The target is a bacterial endosialidase.

Target sequence: MATVKELLRAEEDGTLSFGDYTLASKTKLDNYEFEGDLYKVKTFSEITKLEKNGMFVYESVPGSAVENFKETEKGVSFQVSAPEDVQFTLELEPESEYEVLIDGESAGKMTTNLSGKLSVSIELNPDENASVNVVKC

Starting minibinder: GSEKFDRILVEVTVNKDELTEEDVEILKKRVLAIGKKVLKENGSDGEIVEVEQPHPVGLKPIRNFLLTVKKNADDDDDADKVIRAKATLSV

Co-folded model of the target and the binder:
């Protein structure tokens, strides 16, 4: 089970891991300082949400666990786990085209909305994770 | 009091593999009606302000729709709740 019992932790490689979908009630961690930024996570079976300096970063419905979340020069990369299919939403550059790779395989090119949001639905099963790479075209 | 929800997830089964943009717009209207009904059934007076279809990867014939419920000024952080619904729809 790839849940993050600390709710949010910094990894040795400078990435962030967050989320515990096994929680029955919404649980939050506020004011987590990492590399000069303040993070907030809310997580449980129904939602996992990460904010950076009060700004949207990631949300999933239902709840998920995310490992090694990294903002790259051209997008984001992370692994996501959930006991069922998940819809995740990312904040990226507005009205911009990104290629989305799931487990190294292109799922196609997708365009962010006016607010910079990109939402993706993927199939997941218990004890399964997916590697997600989102790269600006 | 009224129950507060942030999102509605509507899992739609459609008997058509390839959906046109027109098909998706029809589905969004039907999903909106479902969302309004589901909010009322759960004791909520919330307003749905957005209906979107997250980009599906490997989820045919299932199409998930995510509805955003507008929070009133008095909502607190404990209002991050989700309603789930399922439907079979045709286009």
């Amino acid at each position: 089970m790839a849940t993050v019992k600390e709710l949010l932790r910094a990894e040795e490689d400078g990435t962030l891991s967050f989320g515990d979908y096994t929680l029955a009630s919404k649980t939050k961690l506020d004011n987590y300082e990492f590399e000069g930024d303040l993070y907030k996570v809310k997580t449980f079976s129904e939602i996992t949400k990460l904010e950076k300096n009060g700004m949207f970063v990631y949300e999933s419905v239902p709840g998920s666990a995310v490992e090694n979340f990294k903002e790259t020069e051209k997008g984001v990369s992370f692994q996501v786990s959930a006991p069922e299919d998940v819809q995740f939403t990312l904040e990226l550059e507005p009205e911009s085209e990104y290629e989305v790779l799931i487990d190294g395989e292109s799922a196609g090119k997708m365009t962010t909305n006016l607010s910079g949001k990109l939402s993706v639905s993927i199939e997941l099963n218990p004890d399964e994770n997916a590697s997600v790479n989102v790269v600006k075209c | 009091g009224s129950e507060k929800f942030d999102r509605i997830l509507v899992e739609v089964t459609v008997n058509k593999d390839e959906l046109t943009e027109e098909d998706v717009e029809i589905l969004k209207k039907r999903v909106l009606a479902i969302g309004k009904k589901v909010l009322k059934e759960n004791g909520s007076d919330g307003e749905i302000v957005e209906v979107e279809q997250p980009h599906p990867v490997g989820l045919k014939p299932i199409r998930n729709f995510l509805l955003t419920v507008k929070k009133n000024a008095d909502d607190d952080d404990d209002a991050d709740k989700v309603i789930r619904a399922k439907a079979t729809l045709s286009v």

Every structure and binding effect described here is computed rather than measured.

The binder's loop residue Asp77 hydrogen-bonds through its backbone to the target's Lys26. With the swap D77Q, would the binder hold on more firmly? No, the predicted hold is about as before. Gln77 loses that bond and only grazes the target's Lys42, so the bond seems dispensable. The starting sequence remains the working design.

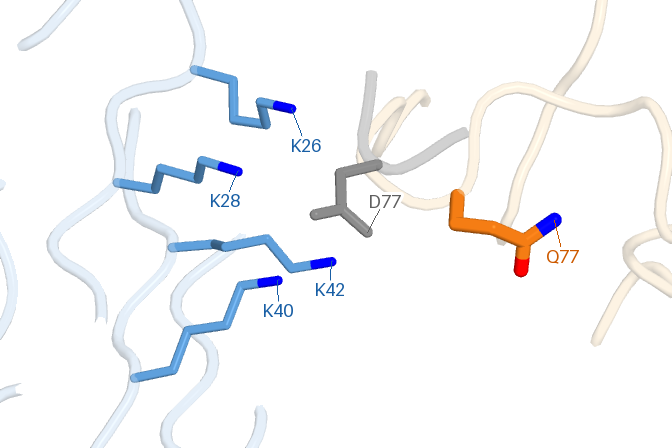
D77Q near the target's Lys26 and Lys42, with the old side chain gray, the new one orange and target residues blue. Dashes in these pictures mark polar contacts in a single prediction; the text counts only contacts that most of the models share.

Leu66, on a binder strand, rests against the target's Val61. True or false: L66Y makes a weaker binder. True, predicted binding weakens. Tyr66 still meets Val61 and hydrogen-bonds to the target's Glu59, but the binder's Leu9 loses its contact with Val61. The ring may be too bulky for this shared patch.

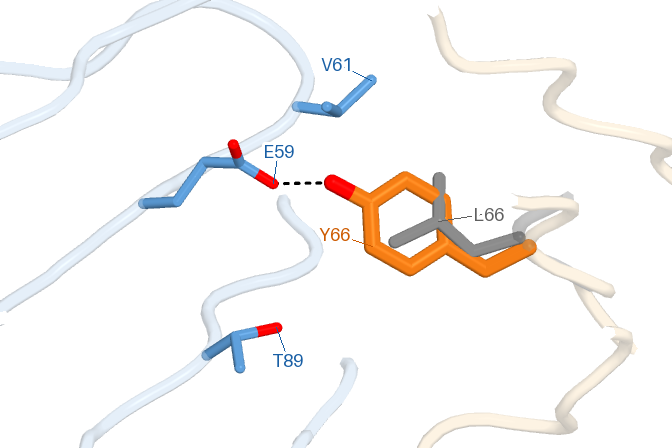
L66Y with the target's Glu59, Val61 and Thr89.

The binder's strand residue Pro56 brushes the target's Ser121. Does P56D weaken the interaction? Yes, the modelled interaction weakens. Asp56 makes just as little contact, and the binder even gains a salt bridge from Asp6 to the target's Lys49. The contacts do not explain the loss, though proline's rigidity may matter.

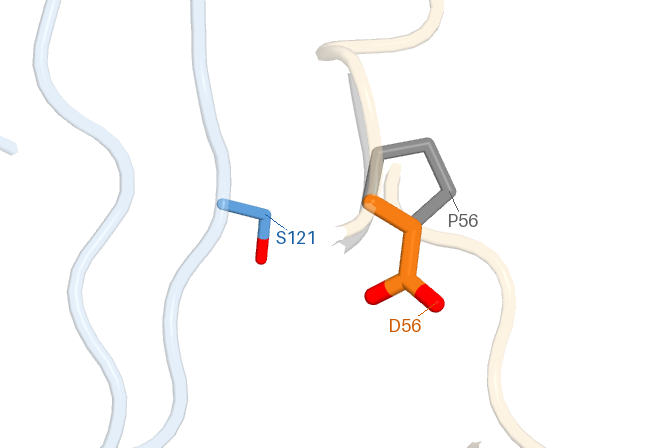
P56D beside the target's Ser121.

Next along that strand, Val57 nestles against the target's Ala107 and Ile122 and pairs backbones with Ser121. Would V57M give a firmer hold? No, the computed hold is less firm. Met57 keeps these contacts and also reaches the target's Ile102, Val120 and Ser121. Branched valine probably supports the strand better than flexible methionine, despite touching less.

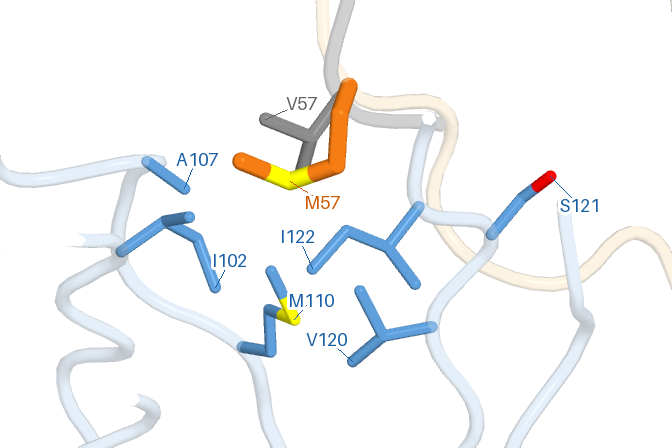
V57M among the target's Ile102, Ala107, Val120, Ser121 and Ile122.

Pro54, in the binder loop just before this strand, lies against the target's Ser119, Val120 and Ser121. True or false: P54A weakens binding. False, the mutant is predicted to bind more strongly and becomes the working design. Ala54 touches the target's Gln87, Ser119 and Val120. Further along, the binder's Leu59 gains a backbone hydrogen bond to Glu123 and Lys60 a salt bridge to Asp85, although Glu52 loses its bond to Ser119. Removing the proline ring may let the whole segment settle more favorably.

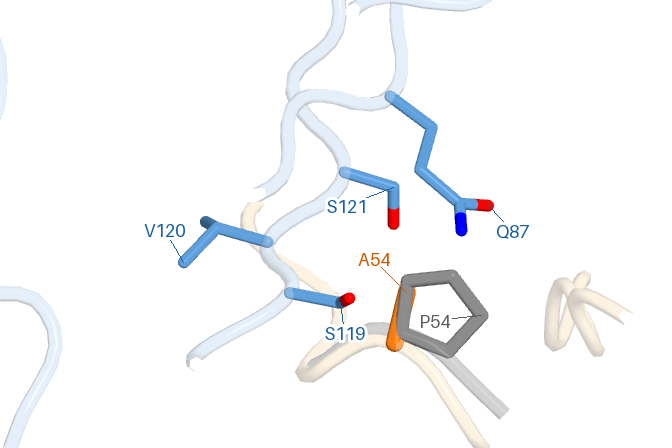
P54A with the target's Gln87, Ser119, Val120 and Ser121.

The binder's loop residue Gly58 hardly meets the target's Glu123. Does G58H weaken the interaction? Yes, the predicted weakening is large. His58 adds little contact. The binder's Leu59 now leans on the target, but it and Lys60 lose their backbone bonds to Glu123, and the salt bridge to Asp85 breaks. The loop probably needs a shape that glycine adopts more easily.

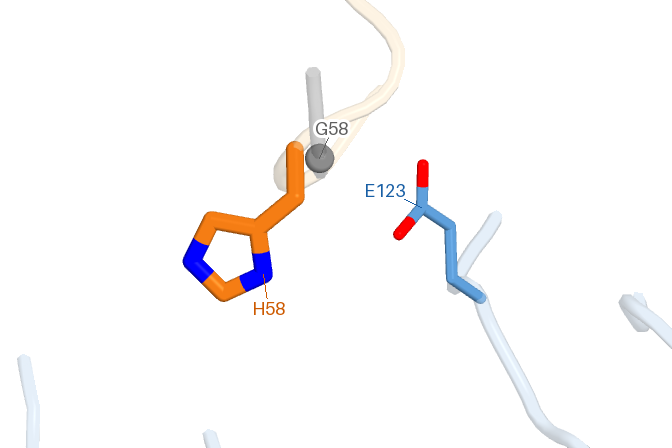
G58H near the target's Glu123.

Asp6, in another binder loop, makes no lasting contact with the target. Would D6Y tighten the hold? No, the modelled hold loosens. Tyr6 finds no partner either, and the binder's Arg7 and Lys71 no longer sit near the like-charged target Lys49. That should help, so the contacts leave this result unexplained.

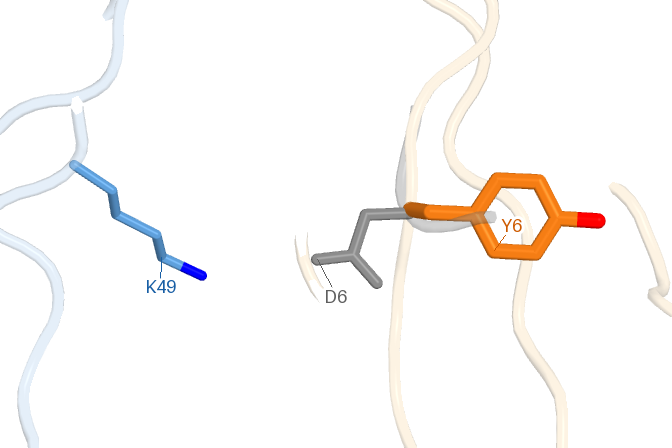
D6Y and the target's Lys49.

On a binder strand, Arg84 forms a salt bridge with the target's Glu84. True or false: R84E makes a weaker binder. True, computed binding is weaker. The new glutamate has no stable contact, and its negative charge is probably unwelcome near the target's own.

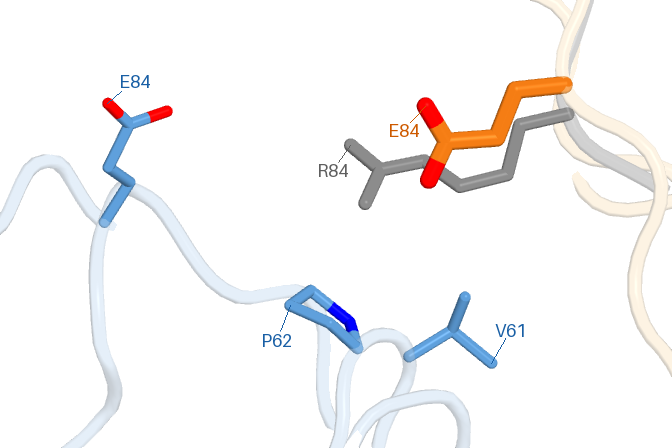
R84E with the target's Val61, Pro62 and Glu84.

The binder's strand residue Asn64 hydrogen-bonds to the target's Gln87. Does N64D weaken the interaction? No, the predicted interaction is essentially unaffected. Asp64 bonds to both Gln87 and Ser121, and the binder's Lys60 gains a salt bridge to Glu123, but the backbone bonds to Glu123 disappear. Gains and losses seem to cancel, and the working design keeps Asn64.

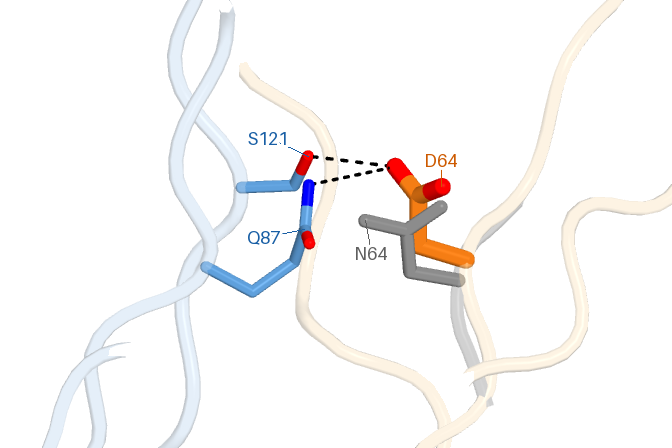
N64D with the target's Gln87 and Ser121.

Ala79, in a binder loop, skims the target's Lys26. Would A79S make the binder hold more firmly? No, the expected hold is about the same. Ser79 is equally peripheral, and its hydroxyl finds no target partner, so the swap is left behind.

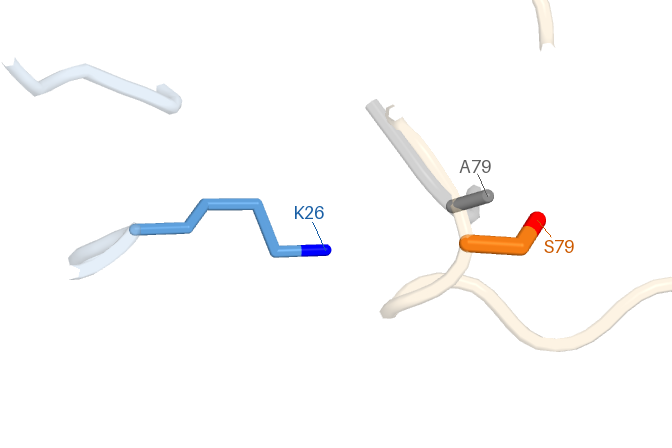
A79S beside the target's Lys26.

Its neighbor Asp78 makes a backbone hydrogen bond to the target's Lys26 and a salt bridge to Lys42. True or false: D78Q weakens binding. False; predicted binding barely shifts. Gln78 loses both links, perhaps cheaply because exposed charges pair almost as well with water. Asp78 stays in the working design.

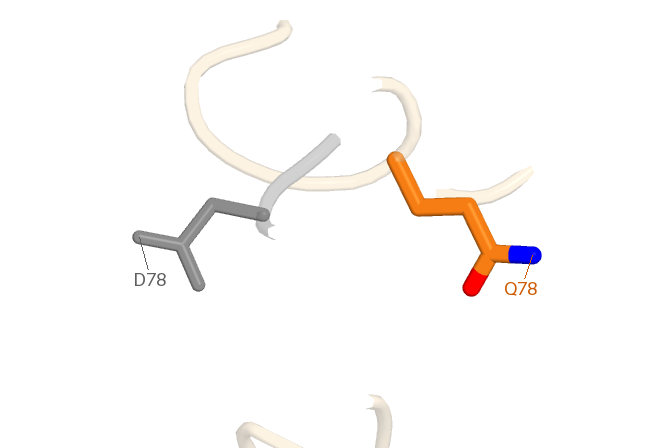
D78Q with the old binder laid onto the new pose and no target residue close enough to draw.

The binder's strand residue Glu50 hydrogen-bonds to the target's Asn113. Does E50L weaken the interaction? Yes, the model predicts a weaker one. Leu50 only brushes Asn113. Its hydrocarbon side chain cannot replace the hydrogen bond, which likely accounts for the loss.

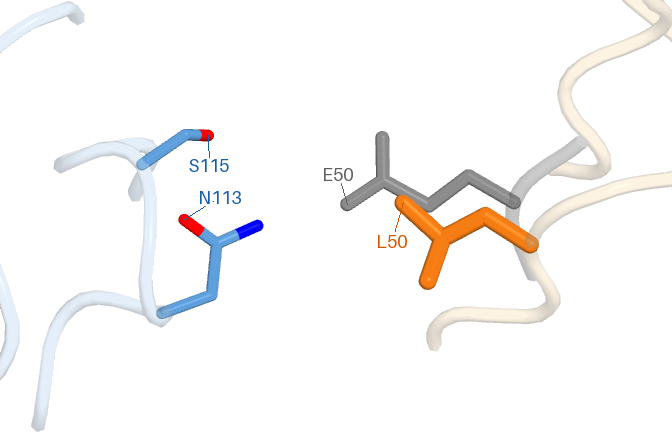
E50L near the target's Asn113 and Ser115.

The binder's His55 pairs its strand backbone with the target's Ser119 and Ser121 and rests on Met110. Would H55Y give a firmer hold? No, the computed hold is much as before. Tyr55 keeps the pairing and Met110, adds contact with Leu118 and bonds to the backbone of Thr111. The pairing, which either ring preserves, probably matters most. His55 stays.

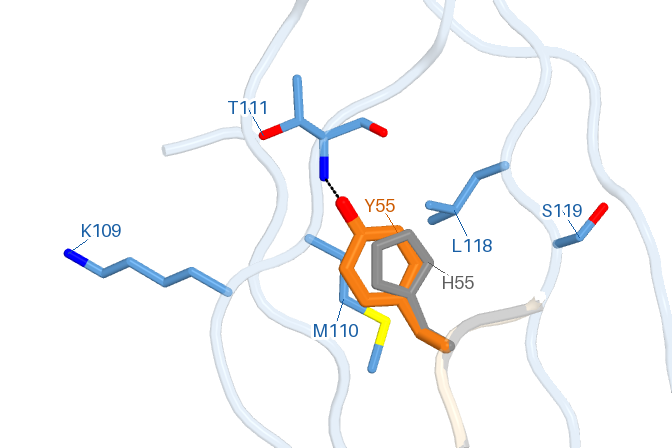
H55Y with the target's Met110, Thr111, Leu118 and Ser119.

Return to the binder's Arg84 and its salt bridge with the target's Glu84. True or false: R84I makes a weaker binder. False; modelled binding hardly moves, and the arginine stays. Ile84 makes no lasting contact, so the bridge seems expendable. This suggests that R84E suffered from the added negative charge more than from the missing bridge.

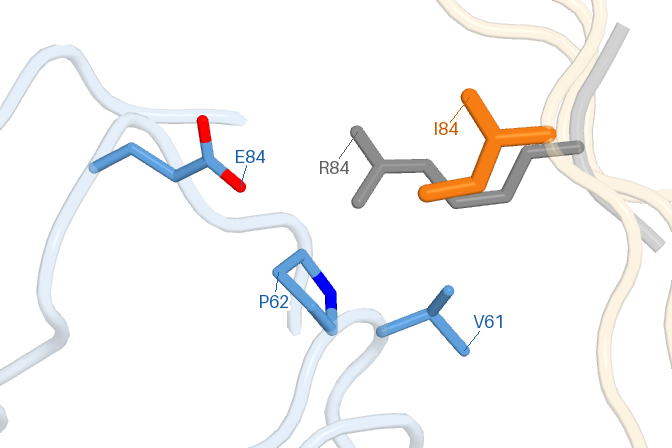
R84I with the target's Val61, Pro62 and Glu84.

In the working design, the binder's Leu66 now only grazes the target's Glu59, Val61, Gln87 and Thr89. Does L66I weaken the interaction? No, the predicted interaction tightens, and this mutant becomes the working design. Ile66 itself lightly touches Gln87, Thr89 and Ser119. Around it, the binder's Leu9 and Asn64 settle against Gln87 and Ala54 against Ser121, though Asn64 gives up its hydrogen bond to Gln87. Compact, strand-favoring isoleucine may let its neighbors fit where tyrosine crowded them.

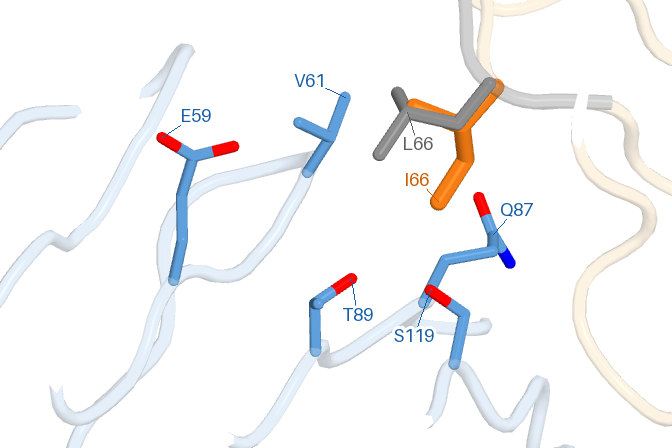
L66I among the target's Glu59, Val61, Gln87, Thr89 and Ser119.

The binder's loop residue Asp80 lies against the target's Lys26 and Lys42, forming salt bridges with both. Would D80E strengthen the hold? No, the predicted hold is less firm. Glu80 keeps Lys42 and trades Lys26 for Lys49, but comes near the target's negative Glu59, while the binder's Val82 loses its backbone bond to Glu46. The longer side chain seems to carry its charge too far.

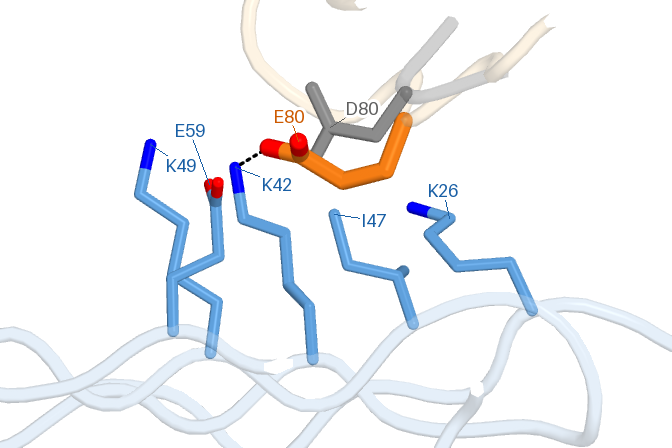
D80E with the target's Lys26, Lys42, Lys49 and Glu59.

The best design carries P54A and L66I, and is predicted to bind far better than the start.

Final sequence: GSEKFDRILVEVTVNKDELTEEDVEILKKRVLAIGKKVLKENGSDGEIVEVEQAHPVGLKPIRNFILTVKKNADDDDDADKVIRAKATLSV

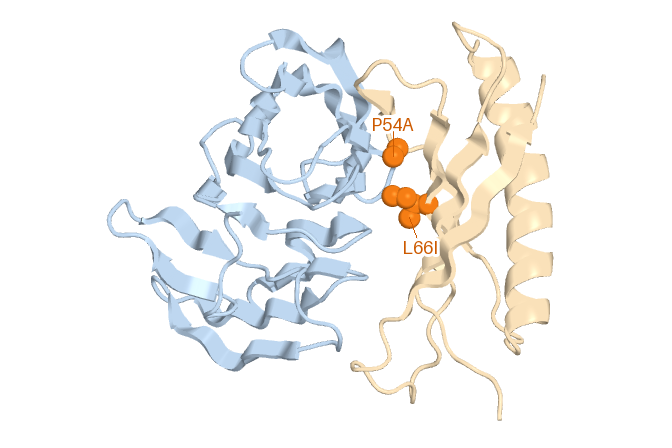
The whole final complex, with the target pale blue, the binder pale orange and the side chains that differ from the start as orange spheres.

The predictions favor a binder that pairs a strand with the target's Ser119 and Ser121. That means alanine rather than proline at binder position 54, histidine or tyrosine at 55 over Met110, proline kept at 56, and valine at 57 against Ala107 and Ile122. Glycine at 58 appears to let Leu59 and Lys60 reach the target's Glu123 and Asp85.

Near the target's Val61 and Gln87, they favor compact hydrophobic side chains, the binder's Leu9 and Ile66, with asparagine or aspartate at 64. At the edges, they favor a hydrogen-bonding Glu50 facing Asn113 and a short, acidic Asp80 facing Lys26 and Lys42. Binder positions 77 to 79 tolerated the swaps tried. Avoid tyrosine at 6 or 66, histidine at 58, longer side chains at 57 or 80, and negative charge at 84, even where a swap would add contacts.